The starting design was a 64-residue minibinder with three helices, set against the bacterial DNA relaxase MbeA.

Target sequence: MIVKIHSRGAGSGSGPVDYLLGKDRQRSDARVLRGDAERTRELIDGCDFARAYTSGVLSFQEADIAEPEKARLMDEWEQTLMTGLDKDQYACLWVEHQDKGRLELNFVIPNIELQSGKRLQPYFDRADRPRVNAWQTLTNDRLGAIRDRIPPPAYAGQ

Starting binder sequence: QDDGYTTEGRLKDIKKFKKIVLFLPSLASSEKLFELVMEVFENMGKNSKKKMKLLEEIKKERKQ

Predicted structure:
């Protein structure tokens, strides 16, 4: 399993949401696991500031994994990334893709703290990469002890 | 403060920091992985007296 965080997005919330699900919400091999696609788009679009979002993916070598394991990974990722925040302080959309014969768990987070309306920074590479890498290592130890197809460790550029 | 919603601001707050240092080490299946995670937290930000006491408590409880 490889964790990738994309560069912070600018532009409308339709960009990431339409990519993940299709404009008609009929993208093949795409499924919403958690969150609400239209609410996510609206939160990105509706801010009085320059709104941004944070997005990324958990990429697997496996074609699929058990549904309880997907739930565990989504919970652990949010606890790792969104440390110190309660779930009512942020929104996180999760969309599964399987169109390349490999599982991808995609996430999109509006860069807004929901209680205050202030800007939220889910990820800053200089501060957070060691913690994210630790979680990836722990997860791959658990998954990789069962399977020898663990992808090479992910890295972020400086 | 605005720092409370930046990642660095969240990590400076001892209550917020406590959540992650209780969670992430609990996932380690071995002492080697536990030590790897604890080293990440020891090198994260400034080493306040409260932070180091918390990390030592977690290490002691792991030995149970």
């Amino acid at each position: 399993m490889i964790v990738k965080i994309h560069s912070r997005g600018a532009g409308s919330g339709s960009g990431p949401v339409d990519y993940l699900l299709g404009k008609d919400r009929q993208r093949s091999d795409a499924r919403v696991l958690r969150g609400d696609a239209e609410r996510t788009r609206e939160l990105i679009d509706g801010c009085d500031f320059a709104r941004a979002y944070t997005s990324g993916v958990l990429s697997f070598q496996e074609a699929d994994i058990a549904e309880p394991e997907k739930a565990r990974l989504m919970d652990e990722w949010e606890q790792t990334l969104m440390t110190g925040l309660d779930k009512d302080q942020y929104a996180c959309l999760w969309v599964e893709h399987q169109d390349k014969g490999r599982l991808e768990l995609n996430f999109v987070i509006p860069n807004i703290e929901l209680q205050s309306g202030k800007r939220l920074q889910p990820y800053f590479d200089r501060a957070d990469r060691p913690r994210v890498n630790a979680w990836q290592t722990l997860t791959n130890d658990r998954l990789g002890a069962i399977r020898d197809r663990i992808p090479p460790p992910a890295y972020a550029g400086q | 403060q605005d720092d409370g919603y930046t990642t660095e601001g969240r990590l400076k707050d001892i209550k917020k920091f406590k959540k992650i240092v209780l969670f992430l080490p609990s996932l380690a299946s071995s002492e080697k992985l536990f030590e790897l995670v604890m080293e990440v937290f020891e090198n994260m930000g400034k080493n306040s007296k409260k932070k180091m006491k918390l990390l030592e408590e977690i290490k002691k409880e792991r030995k149970q």

The binder's Y5, T7 and R10 gathered around the target's Q121. From its second helix, I20, F23, L24 and L27 lay across a target surface that included E76, T83, R131, W135 and L138, while L33, V37, V40 and M44 followed the target helix running from P130 to D141. None of this was tested at the bench; all structures and outcomes are computed predictions.

The first design put K19S and L24Y into the binder, and predicted binding weakened sharply. S19 lost the salt bridge to the target's D86. Y24 still touched the target's W135 and L138 and added a hydrogen bond to T80, but the pair may have cost more through lost charge pairing or added bulk.

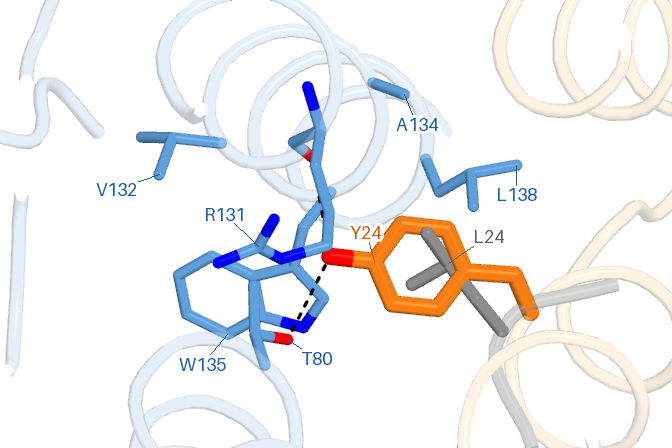
L24Y near the target's T80, R131, W135 and L138, with the old side chain gray, the new one orange and target residues blue. The close-ups each come from a single predicted structure, whose polar contacts are dashed; only those that persist from model to model count as bonds in the text.

Our calculations indicated that L11K with I20T disfavored complex formation. K11 only grazed the target, as leucine had. The shorter T20 hydrogen-bonded to the target's T83 but no longer packed against R131, and the binder's Y5 and R10 lost their hydrogen bonds to the target's Q121 backbone.

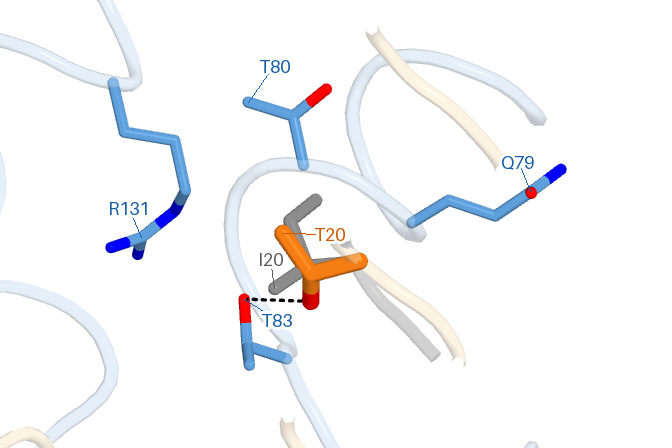
I20T beside the target's Q79, T80, T83 and R131.

Next came T7A and M44I, and the predicted outcome was an improvement. A7 gave up threonine's side-chain hydrogen bonds, including one to the target's D128, but kept its backbone bond to Q121 and packed against Q121 and F124. I44 lost methionine's contact with the target's R131. A small side chain may have settled the first helix more comfortably, though either replacement could have been responsible. This became the running best.

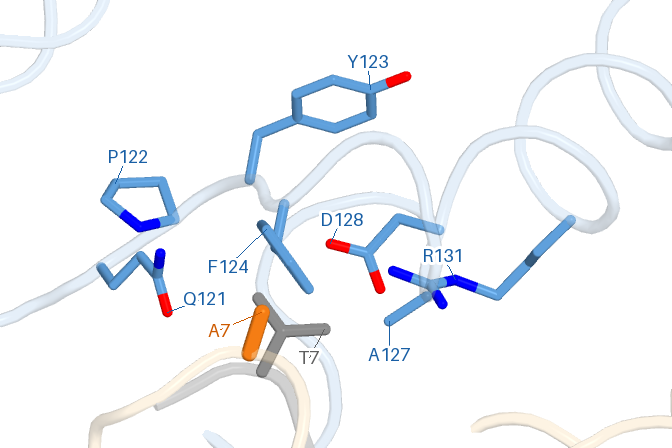
T7A among the target's Q121, F124 and D128.

For the L27N and S29T variant, binding probably deteriorated badly, and the model could not place the binder reliably. L27 had rested against the target's E76, and S29 had hydrogen-bonded to D141. Asparagine may have been too polar, or threonine's extra methyl awkward in the binder's loop.

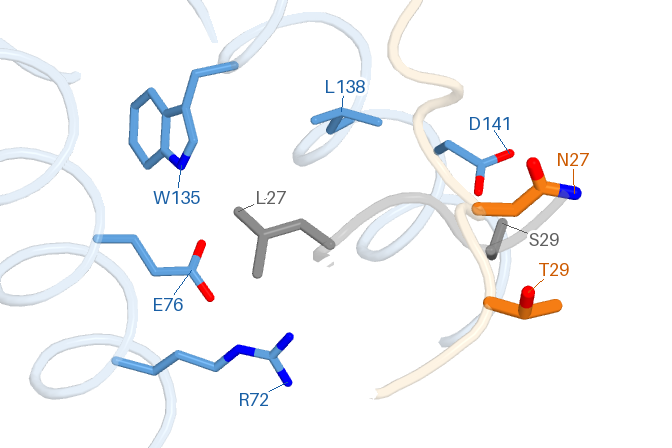
L27N and S29T near the target's E76, L138 and D141, with the variant superposed on the earlier design's pose.

For this binder, L24I with V37I was predicted to hinder binding severely. I24 left the target's W135 and L138 for T80, R131 and A134, while I37 kept L138 and added A134. The binder's K19 also lost its salt bridge. Both replacements preserved hydrophobicity, which suggested that shape mattered here.

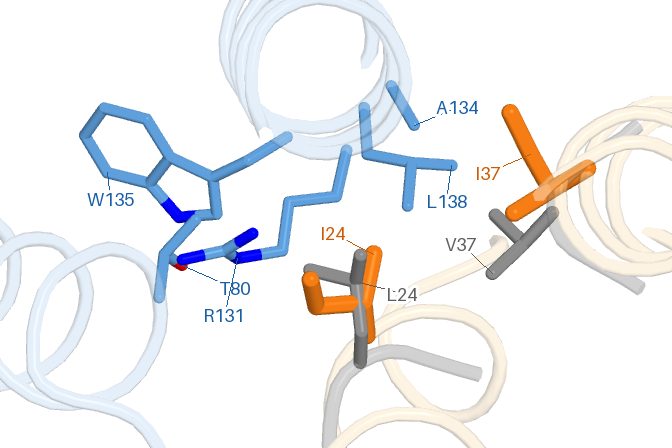
L24I and V37I against the target's T80, R131, A134, W135 and L138.

L11A and L27Y in the binder greatly weakened modelled binding, leaving no dependable pose. Alanine trimmed a leucine that had touched the target's A127, and tyrosine put a large ring where leucine had met E76. Without a trustworthy structure, the cause remained open.

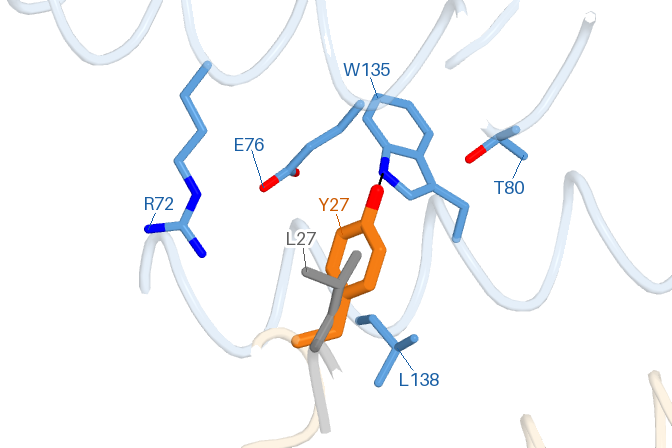
L27Y near the target's R72, E76, W135 and L138.

By our calculations, L11W with S29H strongly disfavored the complex. W11 exchanged leucine's contact with the target's A127 for a hydrogen bond to D128 and packing on R131. H29, however, lost serine's hydrogen bond to the target's D141 and found no lasting partner, perhaps freeing that edge of the interface.

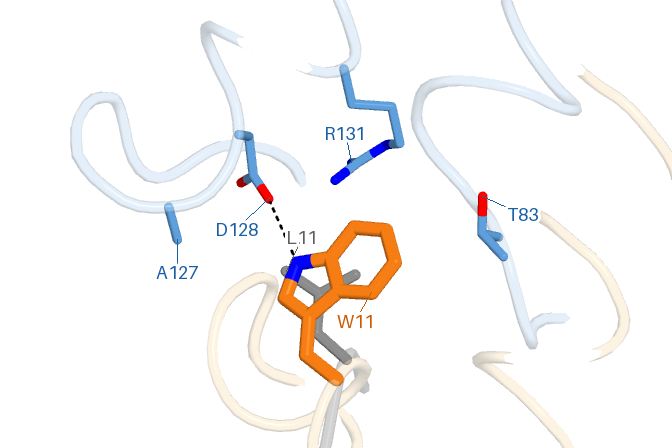
L11W beside the target's A127, D128 and R131.

The binder then received A7K and L33A, and the computed outcome was a steep decline. K7 reached the backbone of the target's L81 but brought its positive charge close to R131, and the binder's R10 lost its bonds to the target's Q121 and P122. A33 no longer reached the target's L138. Both repulsion and lost packing were plausible causes.

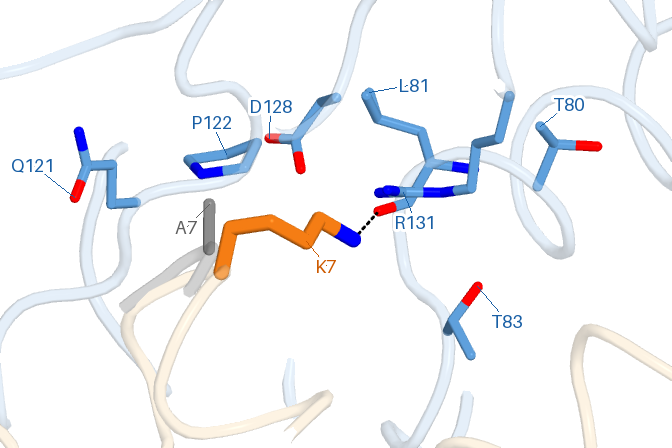
A7K near the target's L81, Q121, D128 and R131.

With K19Y and L24I, predicted binding deteriorated greatly. Y19 traded the salt bridge to the target's D86 for a hydrogen bond to Q79, and I24 again left W135 and L138. Both L24I designs had lost the salt bridge as well as this packing, so the two effects could not be separated.

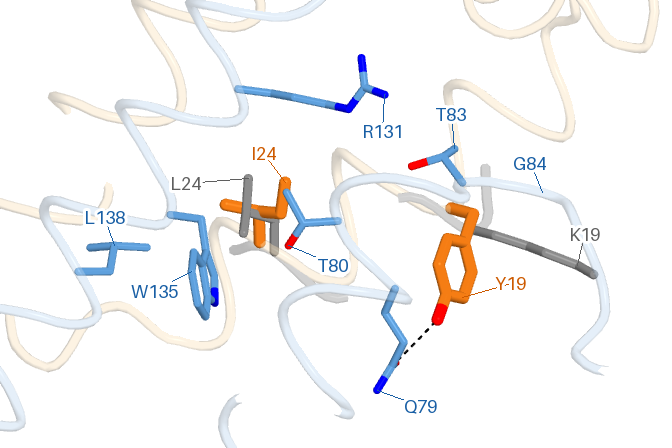
L24I and K19Y with the target's Q79, T80, G84, R131 and W135.

I20F with L27F was expected to hinder binding considerably. The rings met the same target residues as their predecessors, T80, T83 and R131 for F20 and E76 for F27. Yet the pose shifted, and the binder's Y5 left the target's L85, E113 and K118 for R119. The extra bulk may have forced the binder to reseat.

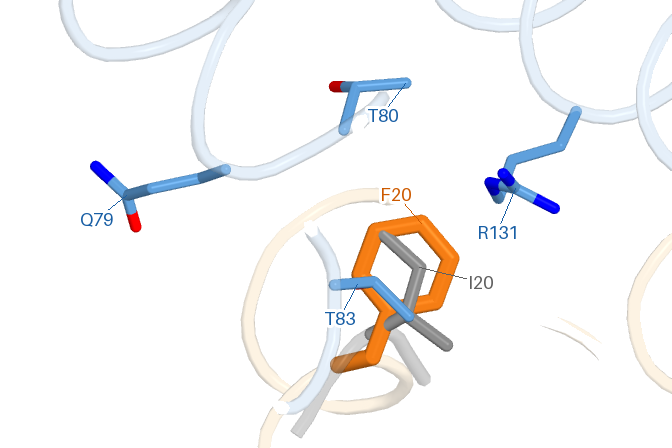
I20F against the target's Q79, T80, T83 and R131.

L11K and F23R in the binder weakened predicted binding drastically, and no convincing arrangement emerged. L11 had touched the target's A127, and F23 had lain across E76 and Q79. Arginine might in principle pair with that glutamate, but here two nonpolar contacts were exchanged for charges without evident return.

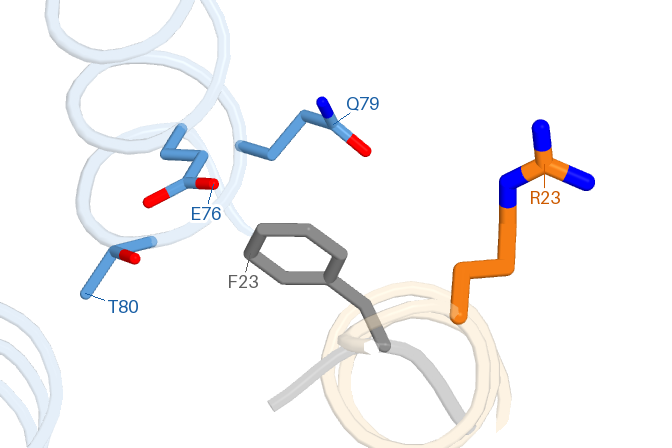
F23R near the target's E76, Q79 and T80, with the variant overlaid on the earlier design's pose.

The calculations indicated that V40I with F41L disfavored association. I40 kept the target's P130 and added A134, while L41 lost phenylalanine's faint contact with R131. The binder's L33 slipped off the target's L138 as L27 gained it. These small shifts did not clearly explain the result.

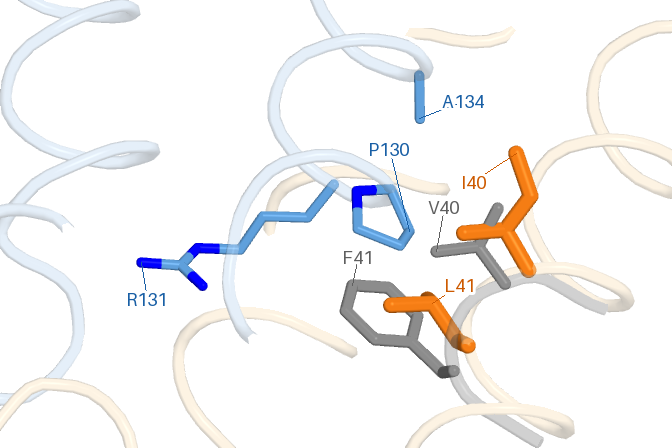
V40I and F41L beside the target's P130, R131 and A134.

The following replacements were A7D and L24S, and the predicted outcome was a severe decline, with the binder's position left uncertain. Aspartate put a charge where alanine had packed against the target's Q121 and F124, not far from the acidic D128. Serine removed most of the nonpolar surface that had covered the target's W135 and L138.

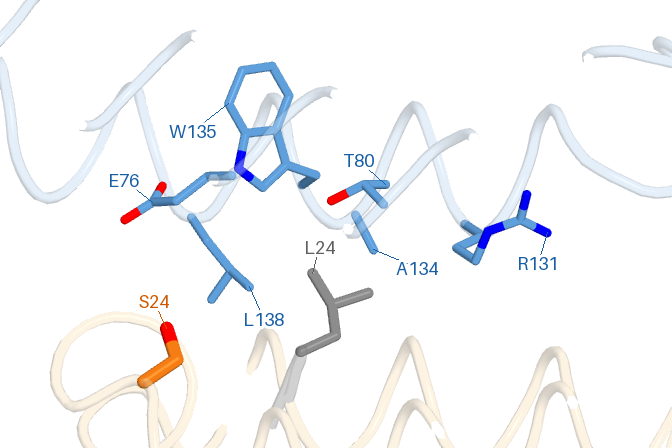
L24S near the target's T80, W135 and L138, with the variant placed on the earlier design's pose.

For the K16V and I20Q variant, binding probably improved. V16 touched the target's G84, as lysine had. Where isoleucine had only packed, Q20 hydrogen-bonded to the target's T83, R131 and Q79 backbone while still lying against R131. Its long, flexible amide seemed to suit these polar groups better than threonine or phenylalanine had, although V16 could have shared the credit. Nearby, the binder's L11 gained the target's T83 and R131. This became the running best, retaining A7 and I44.

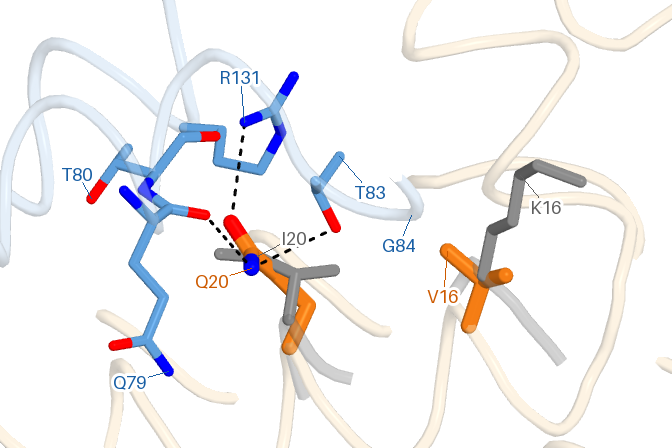
I20Q and K16V with the target's Q79, T83, G84 and R131.

On this binder, Y5F with V37F greatly hindered modelled binding. F5 preserved tyrosine's packing on the target's R119 and L120 and its backbone bond to Q121. F37 spread from the target's L138 onto A134 and W135. With position 5 so little disturbed, crowding at 37 was the likelier explanation.

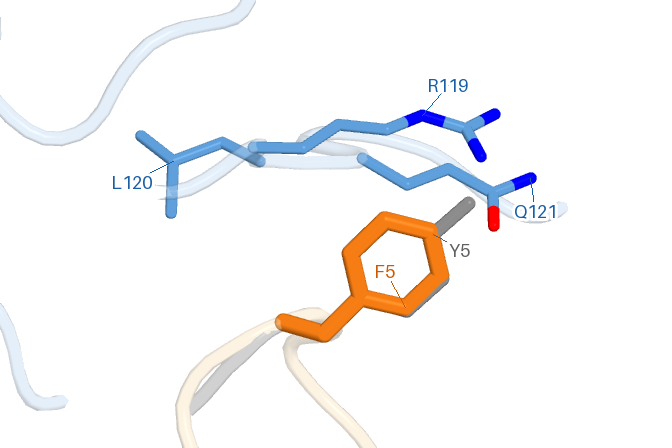
Y5F beside the target's R119, L120 and Q121.

A7Y and V16Y in the binder weakened predicted binding. Alanine had by now been only skimming the target, whereas Y7 packed against F124 and A127, and the binder's E8 lost its own contact with A127. Y16 simply kept the target's G84. The larger rings apparently rearranged contacts without improving the fit.

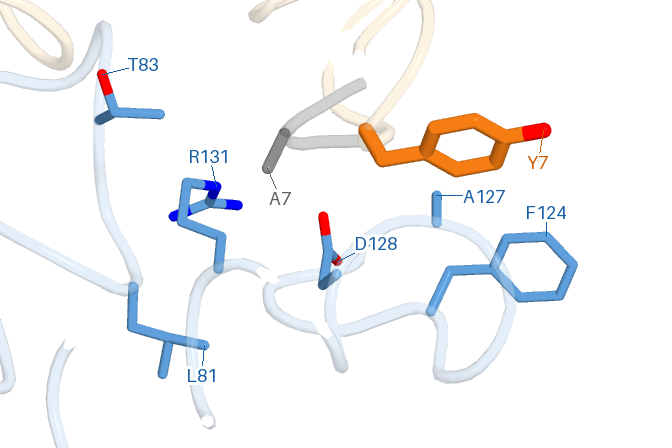
A7Y near the target's F124, A127, D128 and R131.

Our calculations showed that Y5E with V37F heavily disfavored the complex. E5 lost both the packing on the target's R119 and L120 and the backbone bond to Q121, while F37 touched A134 and L138. Two poor results sharing F37 cast suspicion on it, although it was never tried alone.

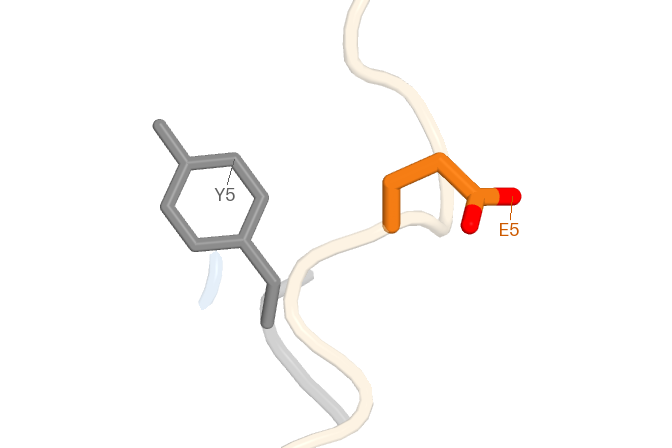
Y5E, with the old binder superposed on the new pose and no target residue near enough to draw.

The best design overall carried T7A, K16V, I20Q and M44I. Its predicted binding was far better than that of the start, and its interface was modelled with confidence.

Final binder sequence: QDDGYTAEGRLKDIKVFKKQVLFLPSLASSEKLFELVMEVFENIGKNSKKKMKLLEEIKKERKQ

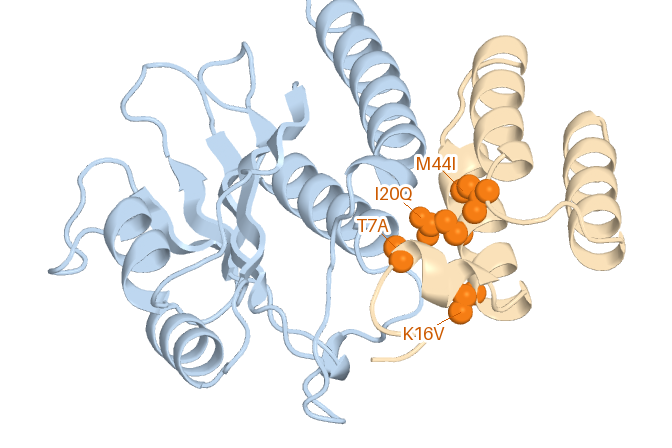
The final complex, with the target pale blue, the binder pale orange and the side chains that differ from the start as orange spheres.

Since replacements always came in pairs, preferences at single positions remained inferences. The predictions favored an aliphatic center, with the binder's L24, L27, V37 and V40 covering the target's W135, L138 and P130, and F23 lying across E76, Q79 and T80. Around it, they favored Q20 bridging the target's Q79, T83 and R131, and a small S29 hydrogen-bonding to D141. Toward the binder's N-terminus, they favored an aromatic Y5 against the target's R119 and L120, R10 bonding to the T83 backbone, L11 against T83 and R131, and alanine at position 7. They argued against charge or bulk at binder position 7, rings at 20, 24, 27 or 37, and even isoleucine at 24. Extra contacts alone were a poor guide, and the favored designs kept the nonpolar center intact while placing polar groups where the target offered partners.